Student: What is the target, and where is its binding site?

Tutor: It is a Marinobacter protein of the lysozyme inhibitor LprI family, possibly a single domain. The site combines its N-terminal tail with helical surfaces bearing both hydrophobic and charged side chains. All structures and binding effects here are computed, not measured.

Student: The target sequence is: MNICTGEMLKFYEEQLSRLYLVQMNHLQTESRKTLFREAQNAWESFRDKDCLYSVGKRENSGSIWPAAQNACLAERTKSRVEQLEAYVACRENGCPY

The starting minibinder, our first baseline, is: SKEEEKKLLKKLEEALKSEDFSFEKLREIIEKHPVNTYMAIRAVAFIFDYLLEQGMTKEDKKKLKELRKVLDKKAEEYAKQ

This is the structural model for those sequences.
């Protein structure tokens, strides 16, 4: 039996949380930590609102809404995981952080 | 290091694509390779994404959770060095 979209979302959220902590622990100044924290908060808010907009409200989508909502969130979270992987991979001269 | 990450991911990819794929083979590769925290996160993500494309089952999810524990333990040991 294949995993559902809610399980996919949970996996990517766990990956994102781990990468966030790795990058946060690497940052050397409070100003850089604040920028990253605020960017992550803004991203999460954007993700939630954009998926509500693009998928539609529960009452308009019927019985498929929970899976469609979770699929949207999972795809956006996977993309953010990839972005944070690139941040964490950058540890040489020329890295902006 | 980046080279150690590339070596690990390549070995995992070859095992996942092999006709005789098994989670035991993935575990053997992981146990013999140096693994830091970033590599542990990348390895889990790489295996998850591959299995998801193949129609990941609940049993696959259970096996991957077991591999994650092995990777996390190795990463903890690496951090103590």
């Amino acid at each position: 039996m294949n995993i559902c979209t809610g399980e996919m979302l949970k996996f990517y959220e766990e990956q994102l949380s781990r990468l966030y902590l790795v990058q946060m622990n690497h940052l050397q100044t409070e100003s850089r930590k604040t920028l990253f924290r605020e960017a992550q908060n803004a991203w999460e808010s954007f993700r939630d609102k954009d998926c509500l907009y693009s998928v539609g409200k529960r009452e308009n989508s019927g019985s498929i809404w929970p899976a469609a909502q979770n699929a949207c969130l999972a795809e956006r979270t996977k993309s953010r995981v990839e972005q944070l992987e690139a941040y964490v991979a950058c540890r040489e001269n020329g890295c902006p952080y | 290091s980046k080279e150690e990450e590339k070596k690990l991911l390549k070995k995992l990819e070859e095992a996942l694509k092999s006709e005789d794929f098994s989670f035991e083979k993935l575990r053997e590769i992981i146990e013999k390779h140096p693994v830091n925290t970033y590599m542990a996160i990348r390895a889990v993500a790489f295996i998850f994404d591959y299995l998801l494309e193949q129609g990941m089952t609940k049993e696959d999810k259970k096996k991957l959770k077991e591999l994650r524990k092995v990777l996390d333990k190795k990463a903890e040991e690496y951090a103590k060095q």

The first step mutates the binder with p.Leu52Phe/p.Arg68Gln. What happens?

Tutor: It gives a poorer predicted binder. In the binder's third helix, Phe52 packs against target Ile3 and Met8, as leucine does. In the fourth, Gln68 rests on target Arg18 but gives up arginine's salt bridge to Glu14. This step alone cannot separate their effects.

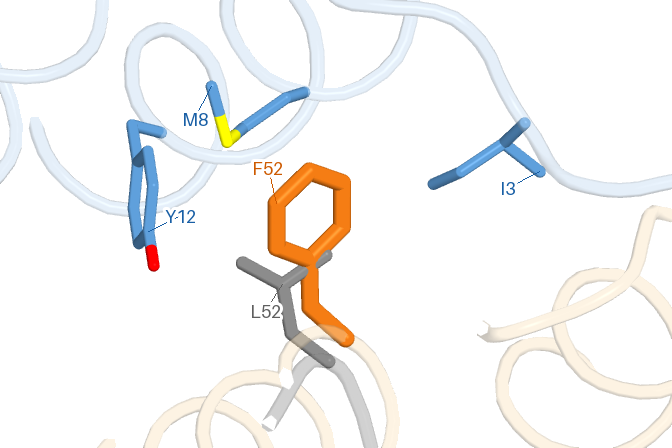
Mutation p.Leu52Phe beside target Ile3, Met8 and Tyr12, with the old side chain gray, the new one orange and target residues blue. Only one of the repeated predictions is pictured each time, with dashes for its possible hydrogen bonds; only those that persist from model to model count as bonds in the text.

Student: What about p.Phe48Val/p.Asp72Ile?

Tutor: That is a far poorer predicted binder, with no reliable bound arrangement. Baseline Phe48, in the third helix, covers target Ile3, Phe11 and Tyr12, while Asp72, in the fourth, pairs with target Arg18. Valine probably underfills that patch, and isoleucine cannot form a salt bridge.

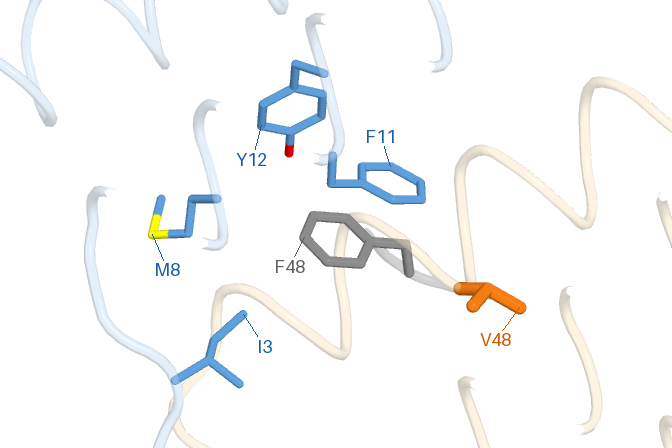
Mutation p.Phe48Val overlaid on the baseline pose, with target Ile3, Met8, Phe11 and Tyr12.

Student: And p.Leu52Phe alone?

Tutor: Again, a poorer predicted binder. The ring keeps leucine's partners, while binder Lys58 and Lys61 lose their salt bridges to target Glu7. The extra bulk may disturb the neighboring fit.

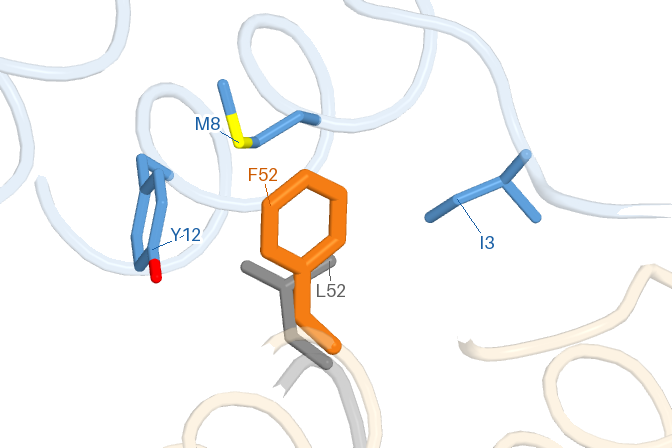
Mutation p.Leu52Phe near target Ile3, Met8 and Tyr12.

Student: How does p.Lys11Glu/p.Arg68Gln fare?

Tutor: Predicted binding is about unchanged. Position 11, in the binder's first helix, makes no lasting target contact either way. Gln68 only grazes target Gln15 and Arg18, so the lost bridge to Glu14 seems dispensable here.

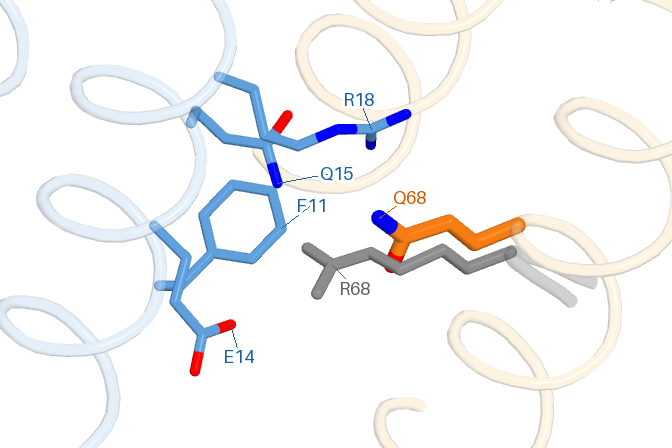
Mutation p.Arg68Gln with target Phe11, Glu14, Gln15 and Arg18.

Student: Next is p.Ala45Ile, in the third helix.

Tutor: The result is a far poorer predicted binder that cannot be placed with confidence. Ala45 only brushes target Phe11, Gln15 and Glu85. A branched side chain may be hard to accommodate in this baseline, though the contacts do not show why.

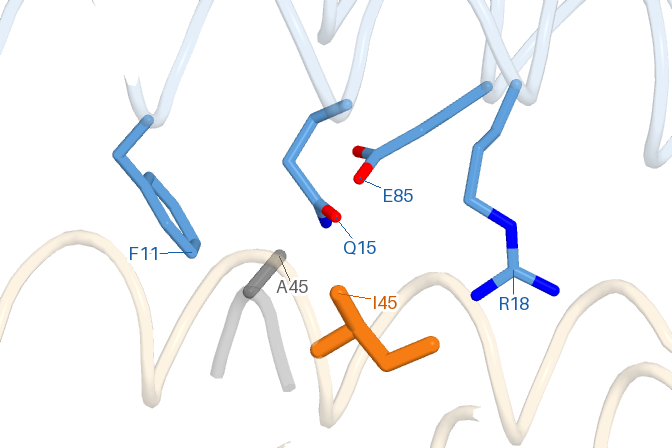
Mutation p.Ala45Ile overlaid on the baseline pose, with target Phe11, Gln15, Arg18 and Glu85.

Student: What does p.Arg42Tyr/p.Phe48Tyr do?

Tutor: It makes a far poorer predicted binder, without a dependable pose. Tyrosine cannot reproduce the salt bridge from third-helix Arg42 to target Glu85, and at 48 it brings a hydroxyl to a largely hydrophobic patch. Either could be responsible.

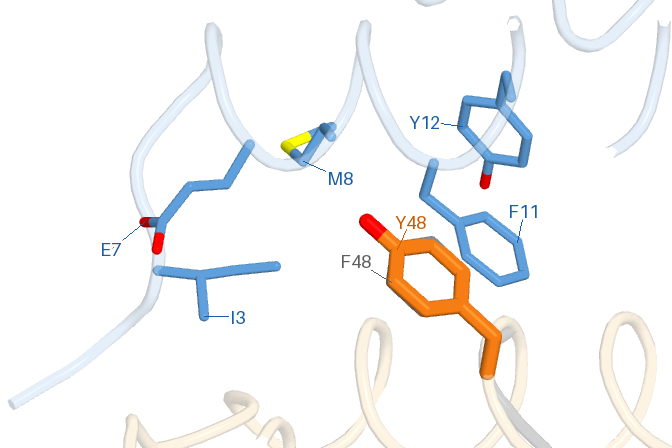
Mutation p.Phe48Tyr overlaid on the baseline pose, with target Ile3, Glu7, Met8, Phe11 and Tyr12.

Student: And p.Ile41Met, in the same helix?

Tutor: This too is a far poorer predicted binder, its placement uncertain. Ile41 lies against target Arg18 and Leu19, with a backbone hydrogen bond to Gln15. Methionine is also hydrophobic, so isoleucine's compact, branched shape probably matters.

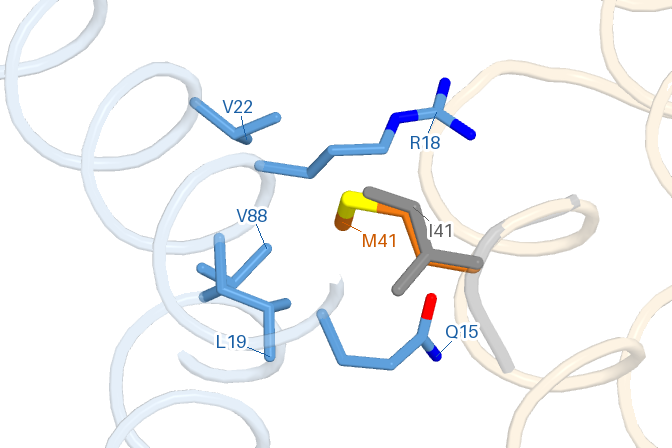
Mutation p.Ile41Met overlaid on the baseline pose, with target Gln15, Arg18, Leu19, Val22 and Val88.

Student: What comes of p.Lys61Phe, in the fourth helix?

Tutor: A far better predicted binder, which becomes the baseline. Lysine touches target Ile3 and pairs with Glu7; phenylalanine drops that bridge but packs on both Ile3 and Phe11. Binder Phe48 also gains target Met8, and Lys58 gains Ile3. Extending the hydrophobic cluster apparently outweighs the charge pair.

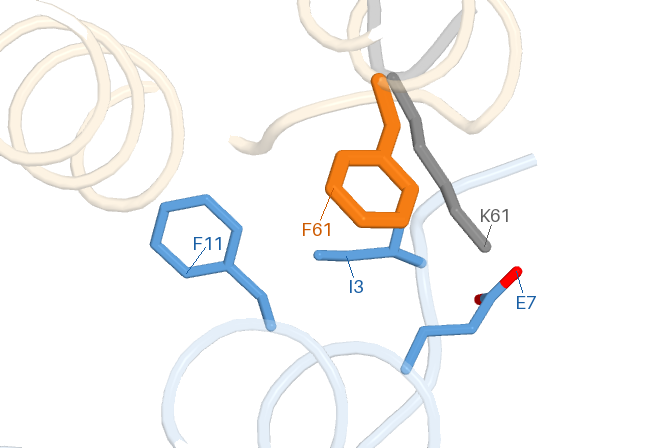
Mutation p.Lys61Phe with target Ile3, Glu7 and Phe11.

Student: From there, p.Asp49Tyr/p.Gly55Thr?

Tutor: We get a far poorer predicted binder with no convincing pose. Third-helix Asp49 hydrogen-bonds to target Tyr12, where a ring may be too bulky. Gly55 only skims target Asn2, but its loop may need glycine's backbone freedom.

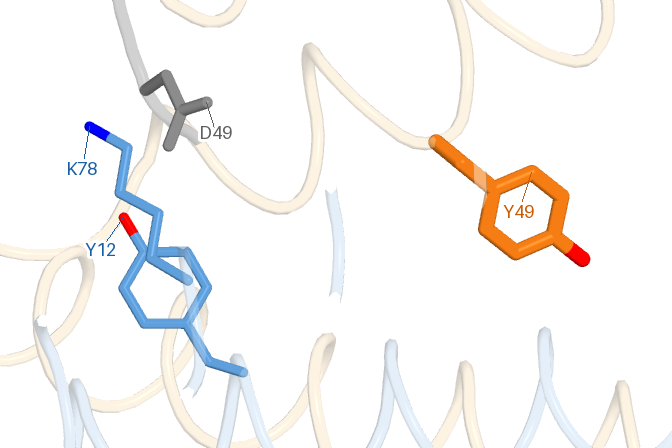
Mutation p.Asp49Tyr overlaid on the baseline pose, with target Tyr12 and Lys78.

Student: How about p.Ala45Ile/p.Asp49Glu?

Tutor: The pair yields a better predicted binder, and both mutations enter the baseline. Ile45 packs against target Phe11 and Gln15, which alanine hardly reaches. Glu49 keeps the hydrogen bond to target Tyr12 and adds packing there, despite sitting near the like-charged Glu82. Since Ile45 alone hurts the starting design, its effect seems to depend on context, perhaps Phe61 or Glu49.

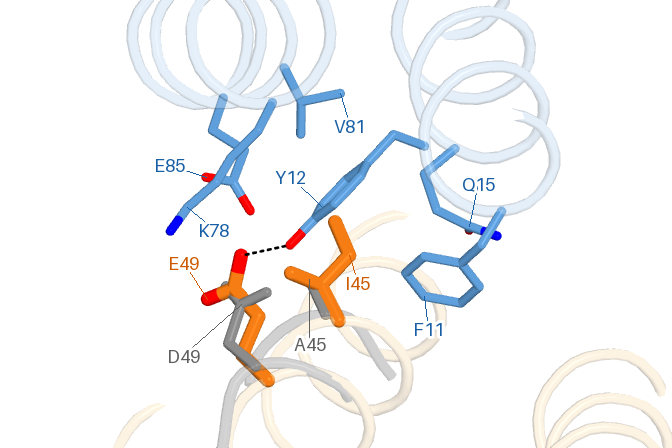
Mutations p.Ala45Ile/p.Asp49Glu with target Phe11, Tyr12, Gln15, Lys78, Val81 and Glu85.

Student: What follows from p.Phe48His?

Tutor: A poorer predicted binder. Histidine retains target Phe11 and Tyr12 but loses Ile3 and Met8, and binder Ile45 slips off Phe11. New salt bridges appear elsewhere, yet the smaller, more polar ring seems to loosen the cluster.

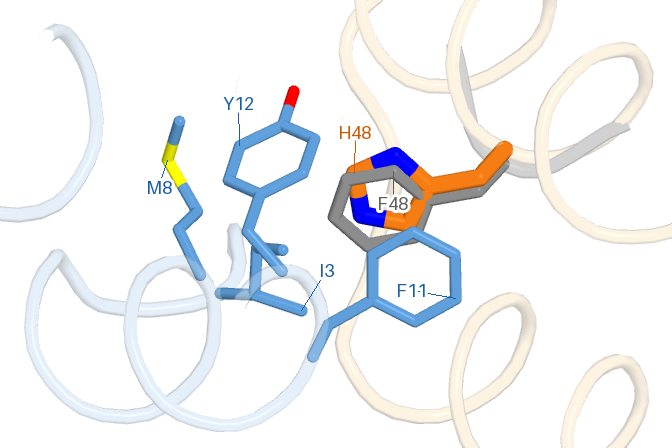
Mutation p.Phe48His with target Ile3, Met8, Phe11 and Tyr12.

Student: And p.Ala40Asp/p.Gly55Leu?

Tutor: The variant is a far poorer predicted binder and has no trustworthy placement. Third-helix Ala40 and loop Gly55 scarcely meet target Arg18 and Asn2, respectively, so contacts explain little. Losing glycine may again strain the loop, or aspartate may destabilize the helix.

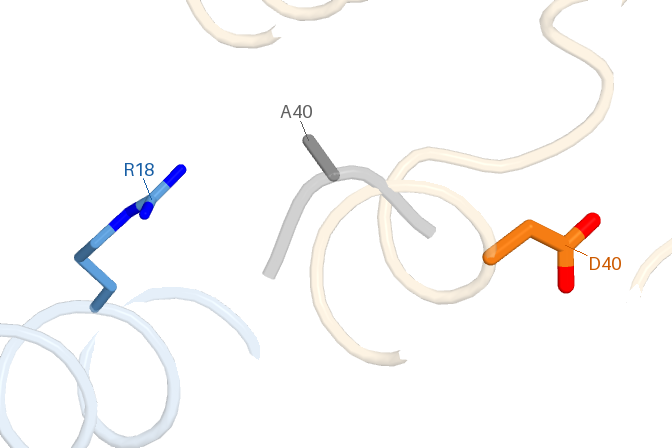
Mutation p.Ala40Asp overlaid on the baseline pose, with target Arg18.

Student: What about p.Glu49Asp/p.Asp72Gln?

Tutor: It is an equally good predicted binder, more or less, and the baseline stays. Asp49 still hydrogen-bonds to target Tyr12, while Gln72 abandons the bridge to target Arg18. Unless the effects cancel, neither that bridge nor glutamate's extra length matters much.

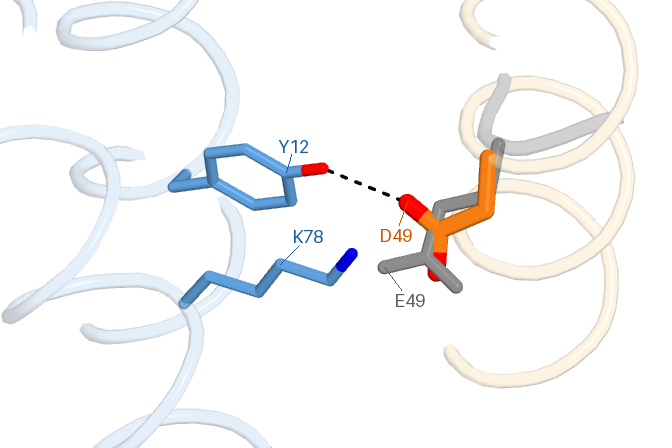
Mutation p.Glu49Asp with target Tyr12 and Lys78.

Student: Now p.Phe61Ile/p.Arg68His?

Tutor: Together they make a poorer predicted binder. Ile61 holds target Ile3 but no longer reaches Phe11. His68 trades the bridge to target Glu14 for a hydrogen bond to Arg18. Either change could contribute.

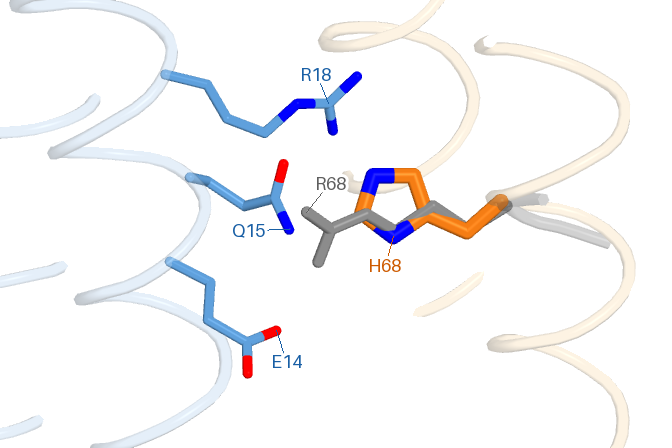
Mutation p.Arg68His with target Glu14, Gln15 and Arg18.

Student: How does p.Thr37Ile, in the third helix, compare?

Tutor: It is neither a better nor a poorer predicted binder, so it is not kept. Isoleucine packs against target Val22, which threonine merely grazes, but this peripheral contact evidently adds little.

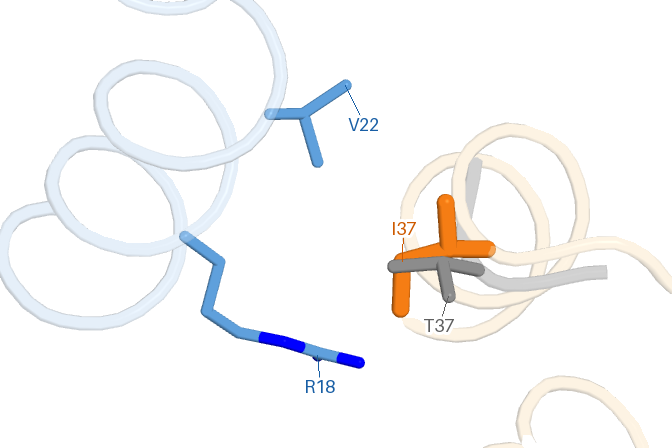
Mutation p.Thr37Ile with target Arg18 and Val22.

Student: And p.Met56Ala/p.Asp72Glu?

Tutor: That produces a far poorer predicted binder. Loop residue Met56 packs on target Ile3 and shares a backbone hydrogen bond with it; alanine loses both and just brushes Met1 and Asn2. Binder Phe61 also loses target Phe11. Glu72 preserves the bridge to target Arg18, making methionine's removal the likelier cause.

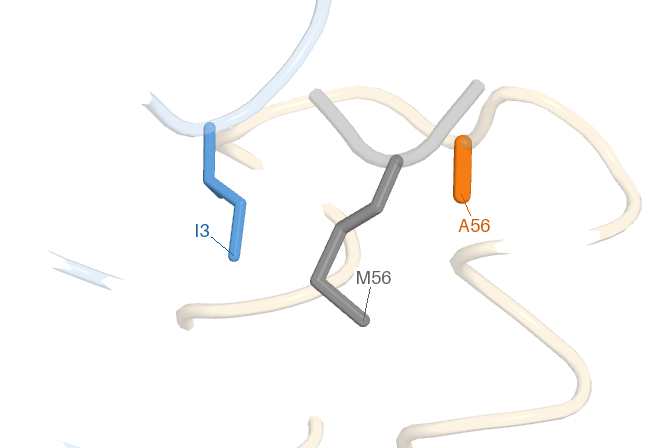
Mutation p.Met56Ala beside target Ile3.

Student: What does p.Thr57Tyr/p.Arg68Tyr give?

Tutor: A poorer predicted binder. In the loop, Tyr57 settles against target Met1 and Asn2, which threonine hardly touches. Tyr68 hydrogen-bonds to target Arg18 but forfeits the Glu14 bridge, and binder Tyr38 loses its hydrogen bond to the backbone of target Glu85. The added packing apparently cannot compensate.

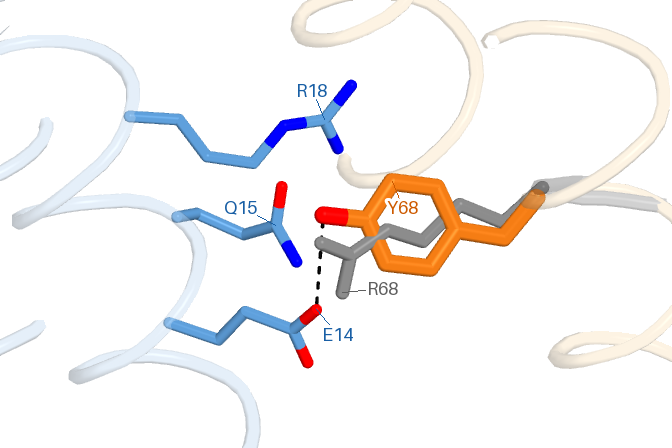
Mutation p.Arg68Tyr with target Glu14, Gln15 and Arg18.

Student: Which design is best overall?

Tutor: The one carrying p.Ala45Ile/p.Asp49Glu/p.Lys61Phe, a far better predicted binder than the start, with a confidently modelled interface.

Its sequence is: SKEEEKKLLKKLEEALKSEDFSFEKLREIIEKHPVNTYMAIRAVIFIFEYLLEQGMTKEDFKKLKELRKVLDKKAEEYAKQ

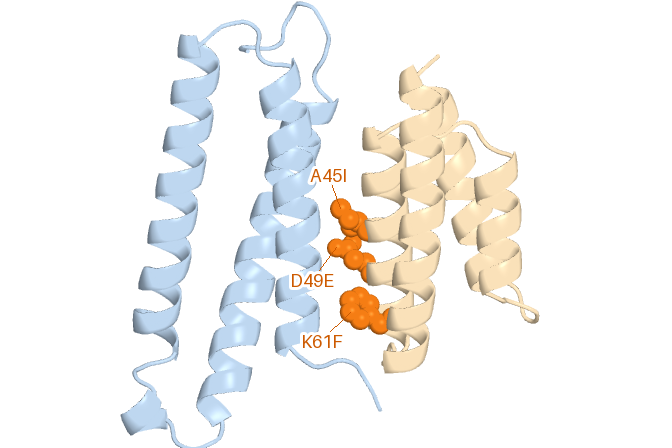
The final complex, with the target pale blue, the binder pale orange and side chains that differ from the start as orange spheres.

Student: So what does this target want?

Tutor: The predictions favor close hydrophobic cover of target Ile3, Met8, Phe11 and Tyr12. That means phenylalanine at binder positions 48 and 61, leucine at 52, and methionine at 56, whose backbone also bonds to the target's tail. Ile41 suits target Arg18 and Leu19, and Ile45 fits when Phe61 is present.

Around that core, they favor either acidic residue at 49 for target Tyr12, and the best design retains Tyr38 and Arg42 beside target Glu85. The salt bridges from binder positions 68 and 72 look more negotiable, although both variants with a ring at 68 fare worse.

They argue against a smaller or more polar residue at 48, a ring at 52 and methionine at 41. Replacing Gly55 or shortening Met56 also looks risky, though those changes appear only alongside other mutations.